# Fitting a nanobody to a GIY-YIG domain

The surface this nanobody covers combines beta strands, neighboring helices and a proline-containing tail near the C-terminus. It belongs to a bacterial GIY-YIG domain-containing protein.

Target sequence: MWHVYILKTKNGKLYTGITKDLTRRMRQHNSGNGGRFTRAFGFKKLLYSEIQPTRSHALKRESQIKTWPRNKKLTLVSKSPHPRKNS

The binder is a 121-residue VHH, with the binding loops CDR1, CDR2 and CDR3.

Starting sequence: QVQLVETGGGLVQPGGSLRLSCTASGFTIENSQMNWVRQAPGKGLEWLSGIYPGGGSTYYADSVKGRFTISRDNAKNTLYLQMNSLQPDDTAVYFCARYVGFVALTPNIYWGQGTQVTVSS

Backbone model:
Amino acid sequence: MWHVYILKTKNGKLYTGITKDLTRRMRQHNSGNGGRFTRAFGFKKLLYSEIQPTRSHALKRESQIKTWPRNKKLTLVSKSPHPRKNS
Amino acid sequence: QVQLVETGGGLVQPGGSLRLSCTASGFTIENSQMNWVRQAPGKGLEWLSGIYPGGGSTYYADSVKGRFTISRDNAKNTLYLQMNSLQPDDTAVYFCARYVGFVALTPNIYWGQGTQVTVSS
């Protein structure tokens, strides 16, 4: 099972990526070990995630989302369901 | 409250067809990643198909590609799985699943109660 995700950097940029382990990948981004983009601009938070059955499906979806303008990515984020906050 | 109710299961002969329905309430299915998942007797979960927000892209597991079709009717808030060329190995409980996103970086999934599909002579 693969995750396709959108994160926000500290300077407000959006980054799209894929991973098999969303928790480990977010820790990598938060510690500056997620790659040049989040090292340069700082990881702020995960905005969106979805699941894909294979790496190939995840790569295709990632490529699709990367072609979207910022406002389309933000619309996806804003319309997507959010888990109910506990407490 | 969020509810997912599957219908349309039953007994069918090999080679036959069924259409499963999943009626959603408490949310708009157009804006969620929706999935069909099955569990055969004594086996784990198999993720069969999904439909995504932002253009309605779809996926299919290799085991069902070409035989099953996922679709949705946004006006009825209903997800469908058209199943053709059914074989005994397709015997399972079929679930509608909604991926809600993440809680503390962990996936949160809502499940329907499932509908039984039995394929036998």
């Amino acid at each position: 099972m693969w995750h396709v995700y959108i994160l926000k950097t500290k300077n407000g940029k959006l980054y799209t990526g894929i991973t098999k382990d969303l928790t480990r990948r977010m820790r990598q981004h938060n510690s500056g070990n997620g790659g040049r983009f989040t090292r340069a601009f700082g990881f702020k938070k995960l905005l969106y995630s979805e699941i894909q059955p294979t790496r190939s499906h995840a790569l295709k979806r990632e490529s699709q989302i990367k072609t979207w303008p910022r406002n389309k990515k933000l619309t996806l984020v804003s319309k997507s369901p959010h888990p109910r906050k506990n407490s | 409250q969020v509810q997912l109710v599957e219908t349309g299961g039953g007994l069918v002969q090999p080679g036959g067809s069924l259409r499963l329905s999943c009626t959603a309430s408490g949310f708009t299915i157009e804006n969620s990643q929706m999935n069909w998942v099955r569990q055969a007797p004594g086996k784990g979960l198999e993720w069969l198909s999904g439909i995504y927000p932002g253009g309605g892209s779809t996926y299919y597991a290799d085991s069902v590609k070409g035989r099953f079709t996922i679709s949705r009717d946004n006006a009825k808030n209903t997800l469908y799985l058209q199943m053709n060329s059914l074989q005994p190995d397709d015997t399972a409980v079929y679930f509608c699943a909604r991926y809600v996103g993440f809680v503390a970086l962990t996936p949160n999934i809502y499940w329907g109660q499932g509908t039984q599909v039995t394929v036998s002579s």

All structures and binding outcomes here are computed predictions, and none has been checked by experiment. Residues are numbered sequentially along each chain, not by an antibody scheme. Each variant is built on and compared with the baseline, the best design up to that point.

## CDR2 at the helices, CDR3 at the tail

Does p.Pro53Tyr turn this nanobody into a better or a worse binder?

Result: A worse binder, by prediction. In CDR2, the binder's Pro53 rests against target Leu76, and its backbone hydrogen-bonds to target Arg61. With tyrosine, the binder cannot be placed reliably. A compact ring that restrains the loop may suit this spot better than a large aromatic side chain, and proline stays.

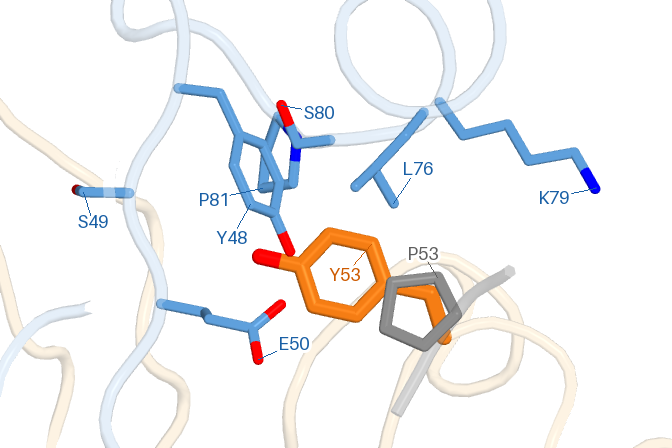
The p.Pro53Tyr site, with the old side chain gray, the new one orange and target residues, including Glu50, Leu76 and Lys79, blue. Throughout, dashed lines are the polar contacts of just the one model drawn; a bond that most other predictions lack is treated as absent in the text.

How does p.Val103Leu compare with the baseline?

Result: It probably outperforms the baseline. Both side chains at this CDR3 position lie against Pro83 in the target's tail, and the longer leucine may fit that nonpolar ring more snugly. Although binder Leu105 loses contact with target Met26, Leu103 is carried forward.

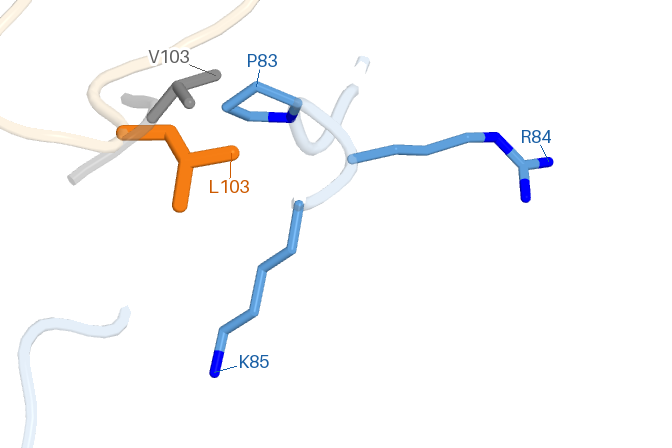
The p.Val103Leu substitution beside target Pro83, Arg84 and Lys85.

Is the p.Val100Leu variant predicted to bind the target more strongly?

Result: No, it is predicted to bind more weakly. Val100 in CDR3 sits against target Pro81 and Pro83, whereas the leucine variant has no dependable bound arrangement. Valine's shorter, beta-branched shape may fit better in this version of the binder, so it stays.

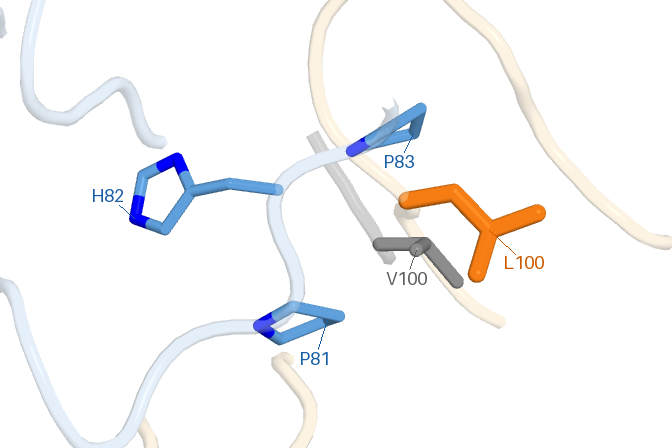
The p.Val100Leu substitution with target Pro81, His82 and Pro83.

How does p.Gly101Val look for binding?

Result: Poor; predicted binding deteriorates. Gly101 in CDR3 only grazes target Ser49 and Pro83. Valine reaches target Leu22 and makes a backbone hydrogen bond to target His82, but the binder shifts. Its Tyr99 and Phe102 gain contacts, while its Asn31, Tyr52 and Pro53 lose interactions with target Lys79, Gln52 and Arg61, respectively. Those losses seem to outweigh the gains, and glycine remains.

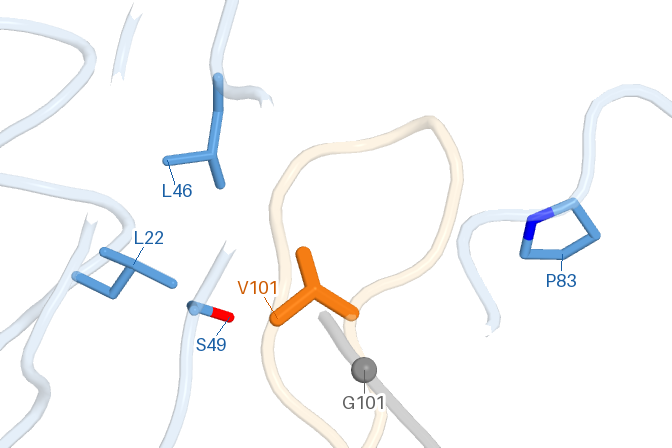
The p.Gly101Val substitution among target Leu22, Leu46, Ser49 and Pro83.

Is p.Leu103Gln harmful or helpful?

Result: Harmful, according to the prediction. Where the binder's leucine presses against target Pro83, glutamine merely brushes Pro83 and Arg84. Binder Ser57 also loses its hydrogen bond to target Gln64. A polar amide is plausibly a poorer partner for the proline ring, and leucine is kept.

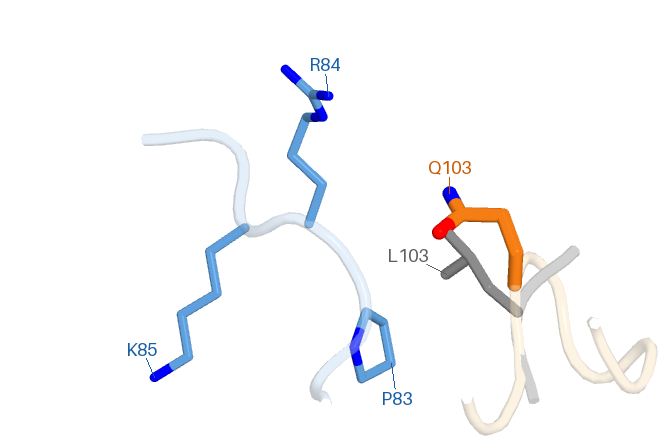
The p.Leu103Gln substitution next to target Pro83, Arg84 and Lys85.

Does p.Ser57Lys make a better or a worse binder?

Result: A far worse binder, as modelled. Ser57 in CDR2 hydrogen-bonds to Gln64 on a target helix; with lysine, no convincing complex emerges. A long, positive side chain may overshoot that partner and sit uneasily near target Arg61. The baseline stands.

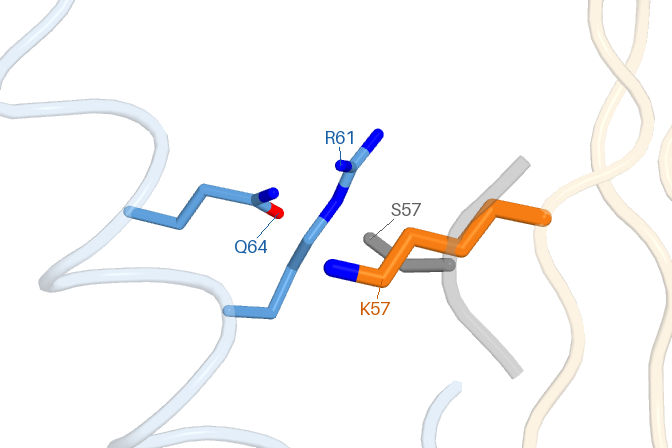
The p.Ser57Lys substitution with target Arg61 and Gln64.

How does p.Gly101Met fare against the baseline?

Result: It probably underperforms. Methionine replaces glycine's faint contacts with packing against target Leu46 and His82. Some contacts appear elsewhere, but binder Asn31 leaves target Lys79, and target Ile51 loses both its packing with binder Gln33 and its backbone hydrogen bond with binder Tyr52. As with valine, added bulk seems to disturb the other loops, so Gly101 stays.

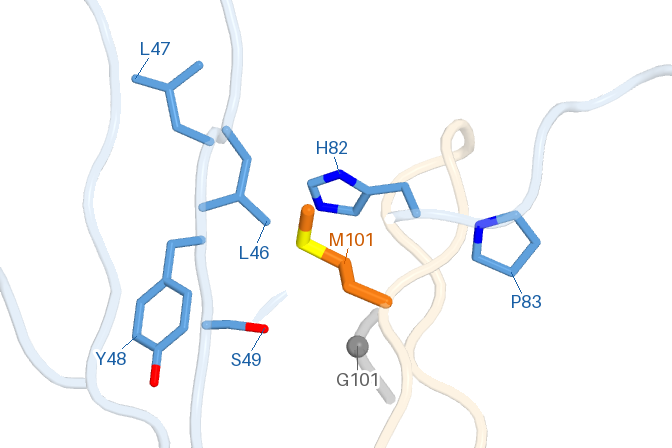
The p.Gly101Met substitution near target Leu46, Ser49, His82 and Pro83.

## CDR1 and the loops across the strand and tail

Is the p.Ser32Ala variant expected to bind more strongly?

Result: No, it is expected to bind far more weakly. Ser32 in CDR1 lies against target Pro81, and removing its hydroxyl leaves the binder's placement uncertain. That contact alone does not explain so large an effect, though the hydroxyl might help shape the loop. Serine is retained.

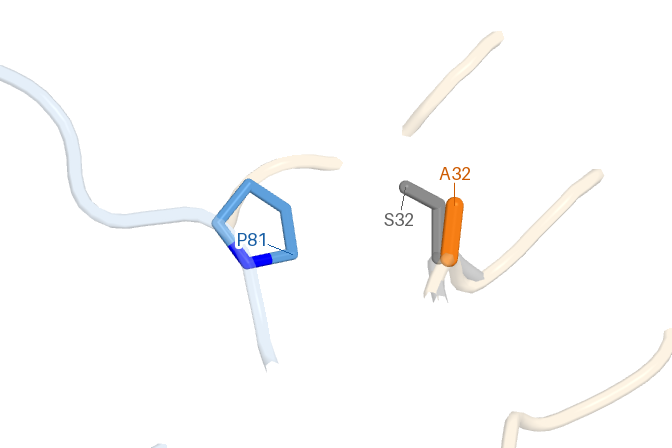
The p.Ser32Ala variant overlaid on the earlier design's pose, beside target Pro81.

How do p.Asn31Tyr, p.Val100Leu and p.Phe102Tyr look together?

Result: Poor; modelled binding declines. In the baseline, binder Asn31 meets target Lys79, binder Val100 meets the tail prolines, and binder Phe102 nestles against target His3, Leu22 and Leu46. The variant gives no trustworthy structure to compare and is dropped. Leu100 is already unfavorable alone on this baseline, but the effects of the tyrosines cannot be separated.

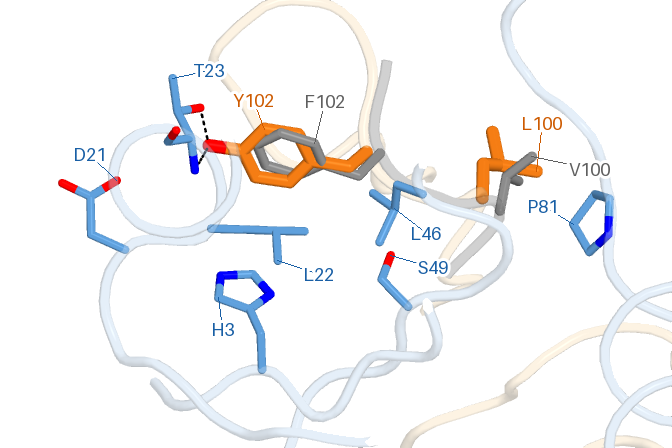
The p.Phe102Tyr and p.Val100Leu substitutions near target His3, Leu22, Leu46 and Pro81.

Does p.Asn108Phe help or harm?

Result: It harms predicted binding. Asn108 in CDR3 contacts target Pro83. Aromatic rings often stack well on proline, yet with phenylalanine the binder finds no well-defined position. There may be too little room, since binder Val100 and Leu103 share that same proline. Asparagine stays.

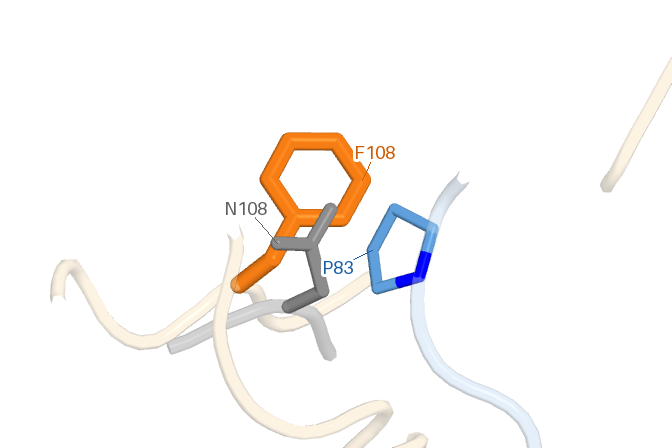
The p.Asn108Phe substitution beside target Pro83.

Is the nanobody a better or a worse binder with p.Tyr52Arg?

Result: A much worse binder, by prediction. Tyr52 in CDR2 lies across target Glu50 and Gln52, hydrogen-bonding to Gln52 and to the backbone of target Ile51. Arginine could in principle pair with the glutamate, but no reliable complex is predicted. The strand seems to prefer a flat ring tipped with a hydroxyl, and tyrosine is kept.

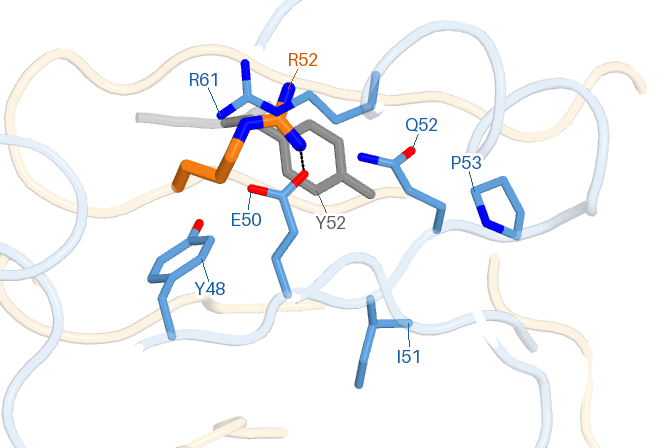
The p.Tyr52Arg substitution with target Glu50, Ile51, Gln52 and Arg61.

How does combining p.Asn31Tyr, p.Phe102Tyr and p.Leu103Val affect the binder?

Result: It probably falls short of the baseline. The replaced residues contact the target at Lys79, the patch around Leu22, and Pro83, respectively; the variant's placement is too uncertain to show what survives. Returning to Val103 undoes an earlier gain, though either tyrosine could also contribute. None is carried forward.

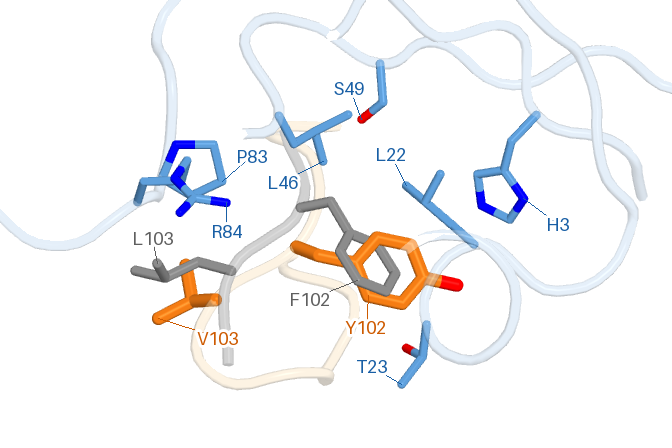
The p.Phe102Tyr and p.Leu103Val substitutions near target His3, Leu22, Leu46 and Pro83.

Is a variant with p.Ile29Leu, p.Asn31Trp and p.Leu105Gly predicted to bind more strongly?

Result: Yes, its predicted binding is stronger. In CDR1, Asn31 reaches only target Lys79, while tryptophan spreads over Thr75, Leu76 and Lys79 of that helix. Binder position 29 has no consistent target contact before or after. In CDR3, Gly105 gives up most of leucine's contact with target Thr23, and Val100 loses target Pro81. The broad indole ring is a plausible source of the gain, but no variant isolates it. All three substitutions enter the baseline.

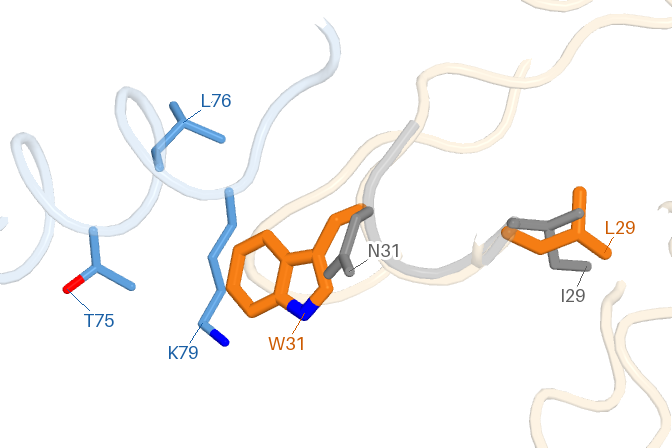
The p.Asn31Trp and p.Ile29Leu substitutions with target Thr75, Leu76 and Lys79.

How does binding look with p.Trp31Asn, p.Ser32Ala and p.Leu103Val?

Result: Very poor; predicted binding drops sharply. In the baseline, binder Trp31 covers the helix, Ser32 skims target Pro81, and binder Leu103 meets target Pro83 and Lys85. With all three side chains made smaller, no clear binding mode remains. This agrees with the earlier single substitutions at 32 and 103, but leaves tryptophan's share unknown. The baseline holds.

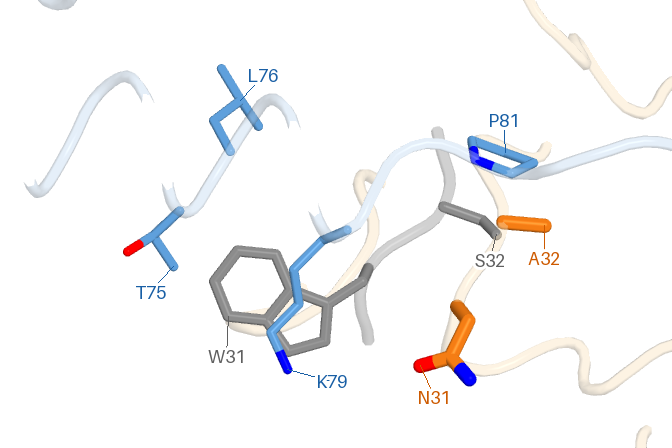
The p.Trp31Asn and p.Ser32Ala substitutions with target Thr75, Leu76, Lys79 and Pro81.

Is p.Leu29Val helpful or harmful?

Result: Apparently harmful in the model. Neither side chain at this CDR1 position touches the target consistently, so the contacts offer no explanation. An indirect effect on the loop's shape is possible. Leu29 remains.

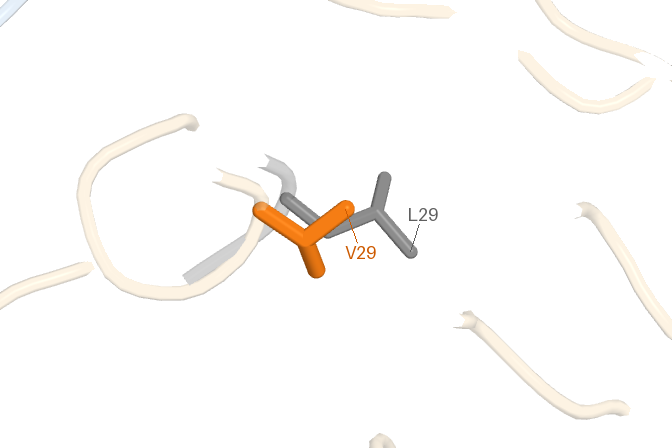
The p.Leu29Val substitution, with no target residue close enough to draw.

## The CDR2 face and the edge of the tail

Do p.Tyr52Leu, p.Tyr59Ala and p.Leu103Phe make a better or a worse binder?

Result: A far worse binder, as computed. Binder Leu52 touches target Arg61 in place of tyrosine's packing and hydrogen bonds along the strand. Binder Ala59 keeps target His57 but loses Gln52, and binder Phe103 keeps target Pro83 but loses Lys85. Although binder Phe102 gains target Thr23, the binder's Trp31 and Pro53 leave target Leu76, and Pro53 no longer bonds to Arg61. Losing Tyr52 may matter, as the arginine variant suggests, but the effects are entangled. The variant is set aside.

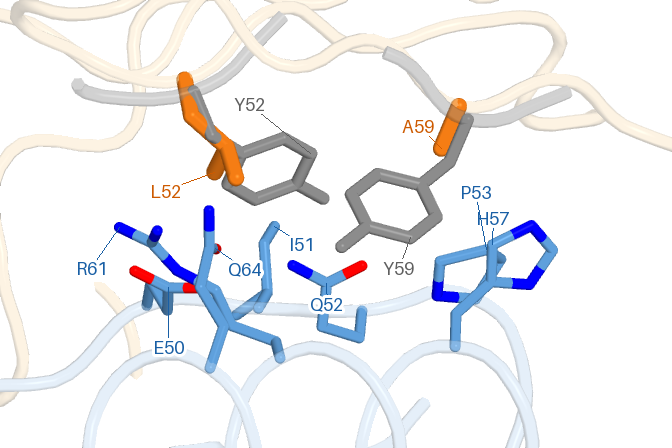
The p.Tyr52Leu and p.Tyr59Ala substitutions near target Glu50, Ile51, Gln52, His57 and Arg61.

How does p.Ser57Asn measure up to the baseline?

Result: It probably does better. Like serine, the binder's asparagine hydrogen-bonds to target Gln64, and the backbone of binder Gly54 now bonds to target Lys72. A short, neutral amide may let CDR2 settle in a way that lysine does not. Asn57 joins the baseline.

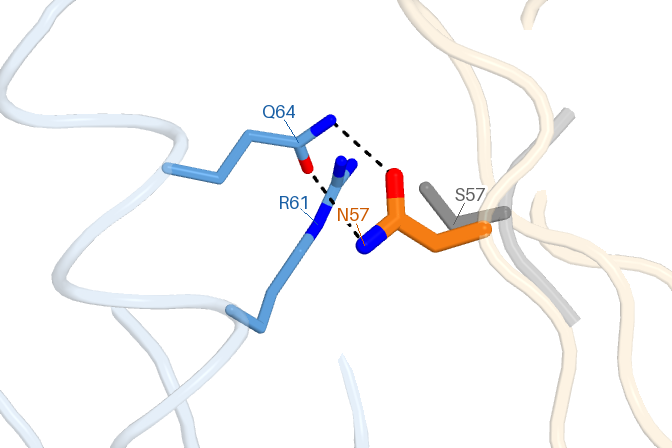
The p.Ser57Asn substitution beside target Arg61 and Gln64.

On this baseline, is p.Val100Leu predicted to strengthen binding?

Result: No, predicted binding is comparable. Binder Val100 rests on target Pro83, while leucine only skirts Pro81, His82 and Pro83. New contacts from binder Pro107 to target Met1 and Ile51 may compensate. The same substitution was unfavorable earlier, so its effect seems to depend on the surrounding sequence. Valine is retained.

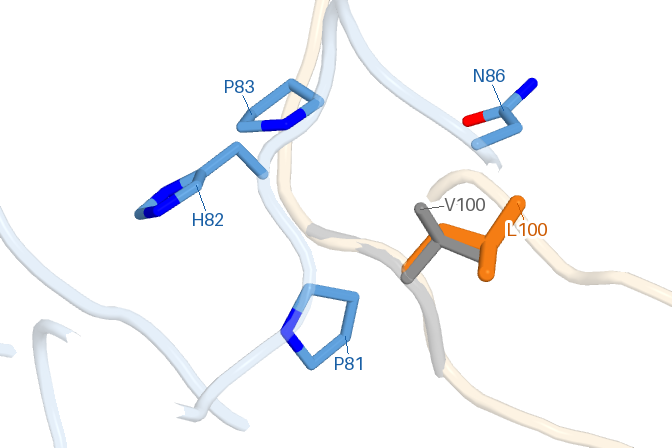
The p.Val100Leu substitution with target Pro81, His82, Pro83 and Asn86.

## The whole interface

The best design carries p.Ile29Leu, p.Asn31Trp, p.Ser57Asn, p.Val103Leu and p.Leu105Gly. It is predicted to be a far better binder than the starting nanobody, with moderate confidence in the modelled interface.

Final sequence: QVQLVETGGGLVQPGGSLRLSCTASGFTLEWSQMNWVRQAPGKGLEWLSGIYPGGGNTYYADSVKGRFTISRDNAKNTLYLQMNSLQPDDTAVYFCARYVGFLAGTPNIYWGQGTQVTVSS

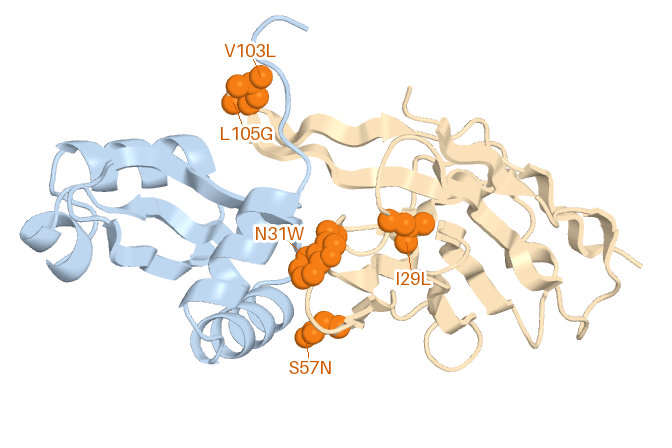
The final complex, with the target pale blue, the binder pale orange and side chains that differ from the start as orange spheres.

The predictions favor a binder that holds the target's strand while reaching both the helices and the tail. Along the strand, from target Ser49 to Gln52, the binder's Tyr52 and Tyr99 combine aromatic packing with hydrogen bonds, supported by its Gln33 and framework Trp47. Of these, only Tyr52 is varied here, and both variants lacking it fare far worse.

Against the helices, the favored binder has a compact proline at 53 and a short, neutral hydrogen-bonding residue at 57, preferably asparagine. It also has a broad tryptophan at 31, whose support comes as a package with Leu29 and Gly105. At the tail, target Pro83 is best served by a nonpolar leucine at binder position 103, alongside the modestly sized Val100 and Asn108.

The predictions argue against giving the binder bulk at 53, 101 or 108, long positive side chains at 52 or 57, or a polar glutamine at 103. They also favor keeping its Ser32, Leu29 and Gly101, which have little or no contact with the target yet are sensitive to the substitutions tried.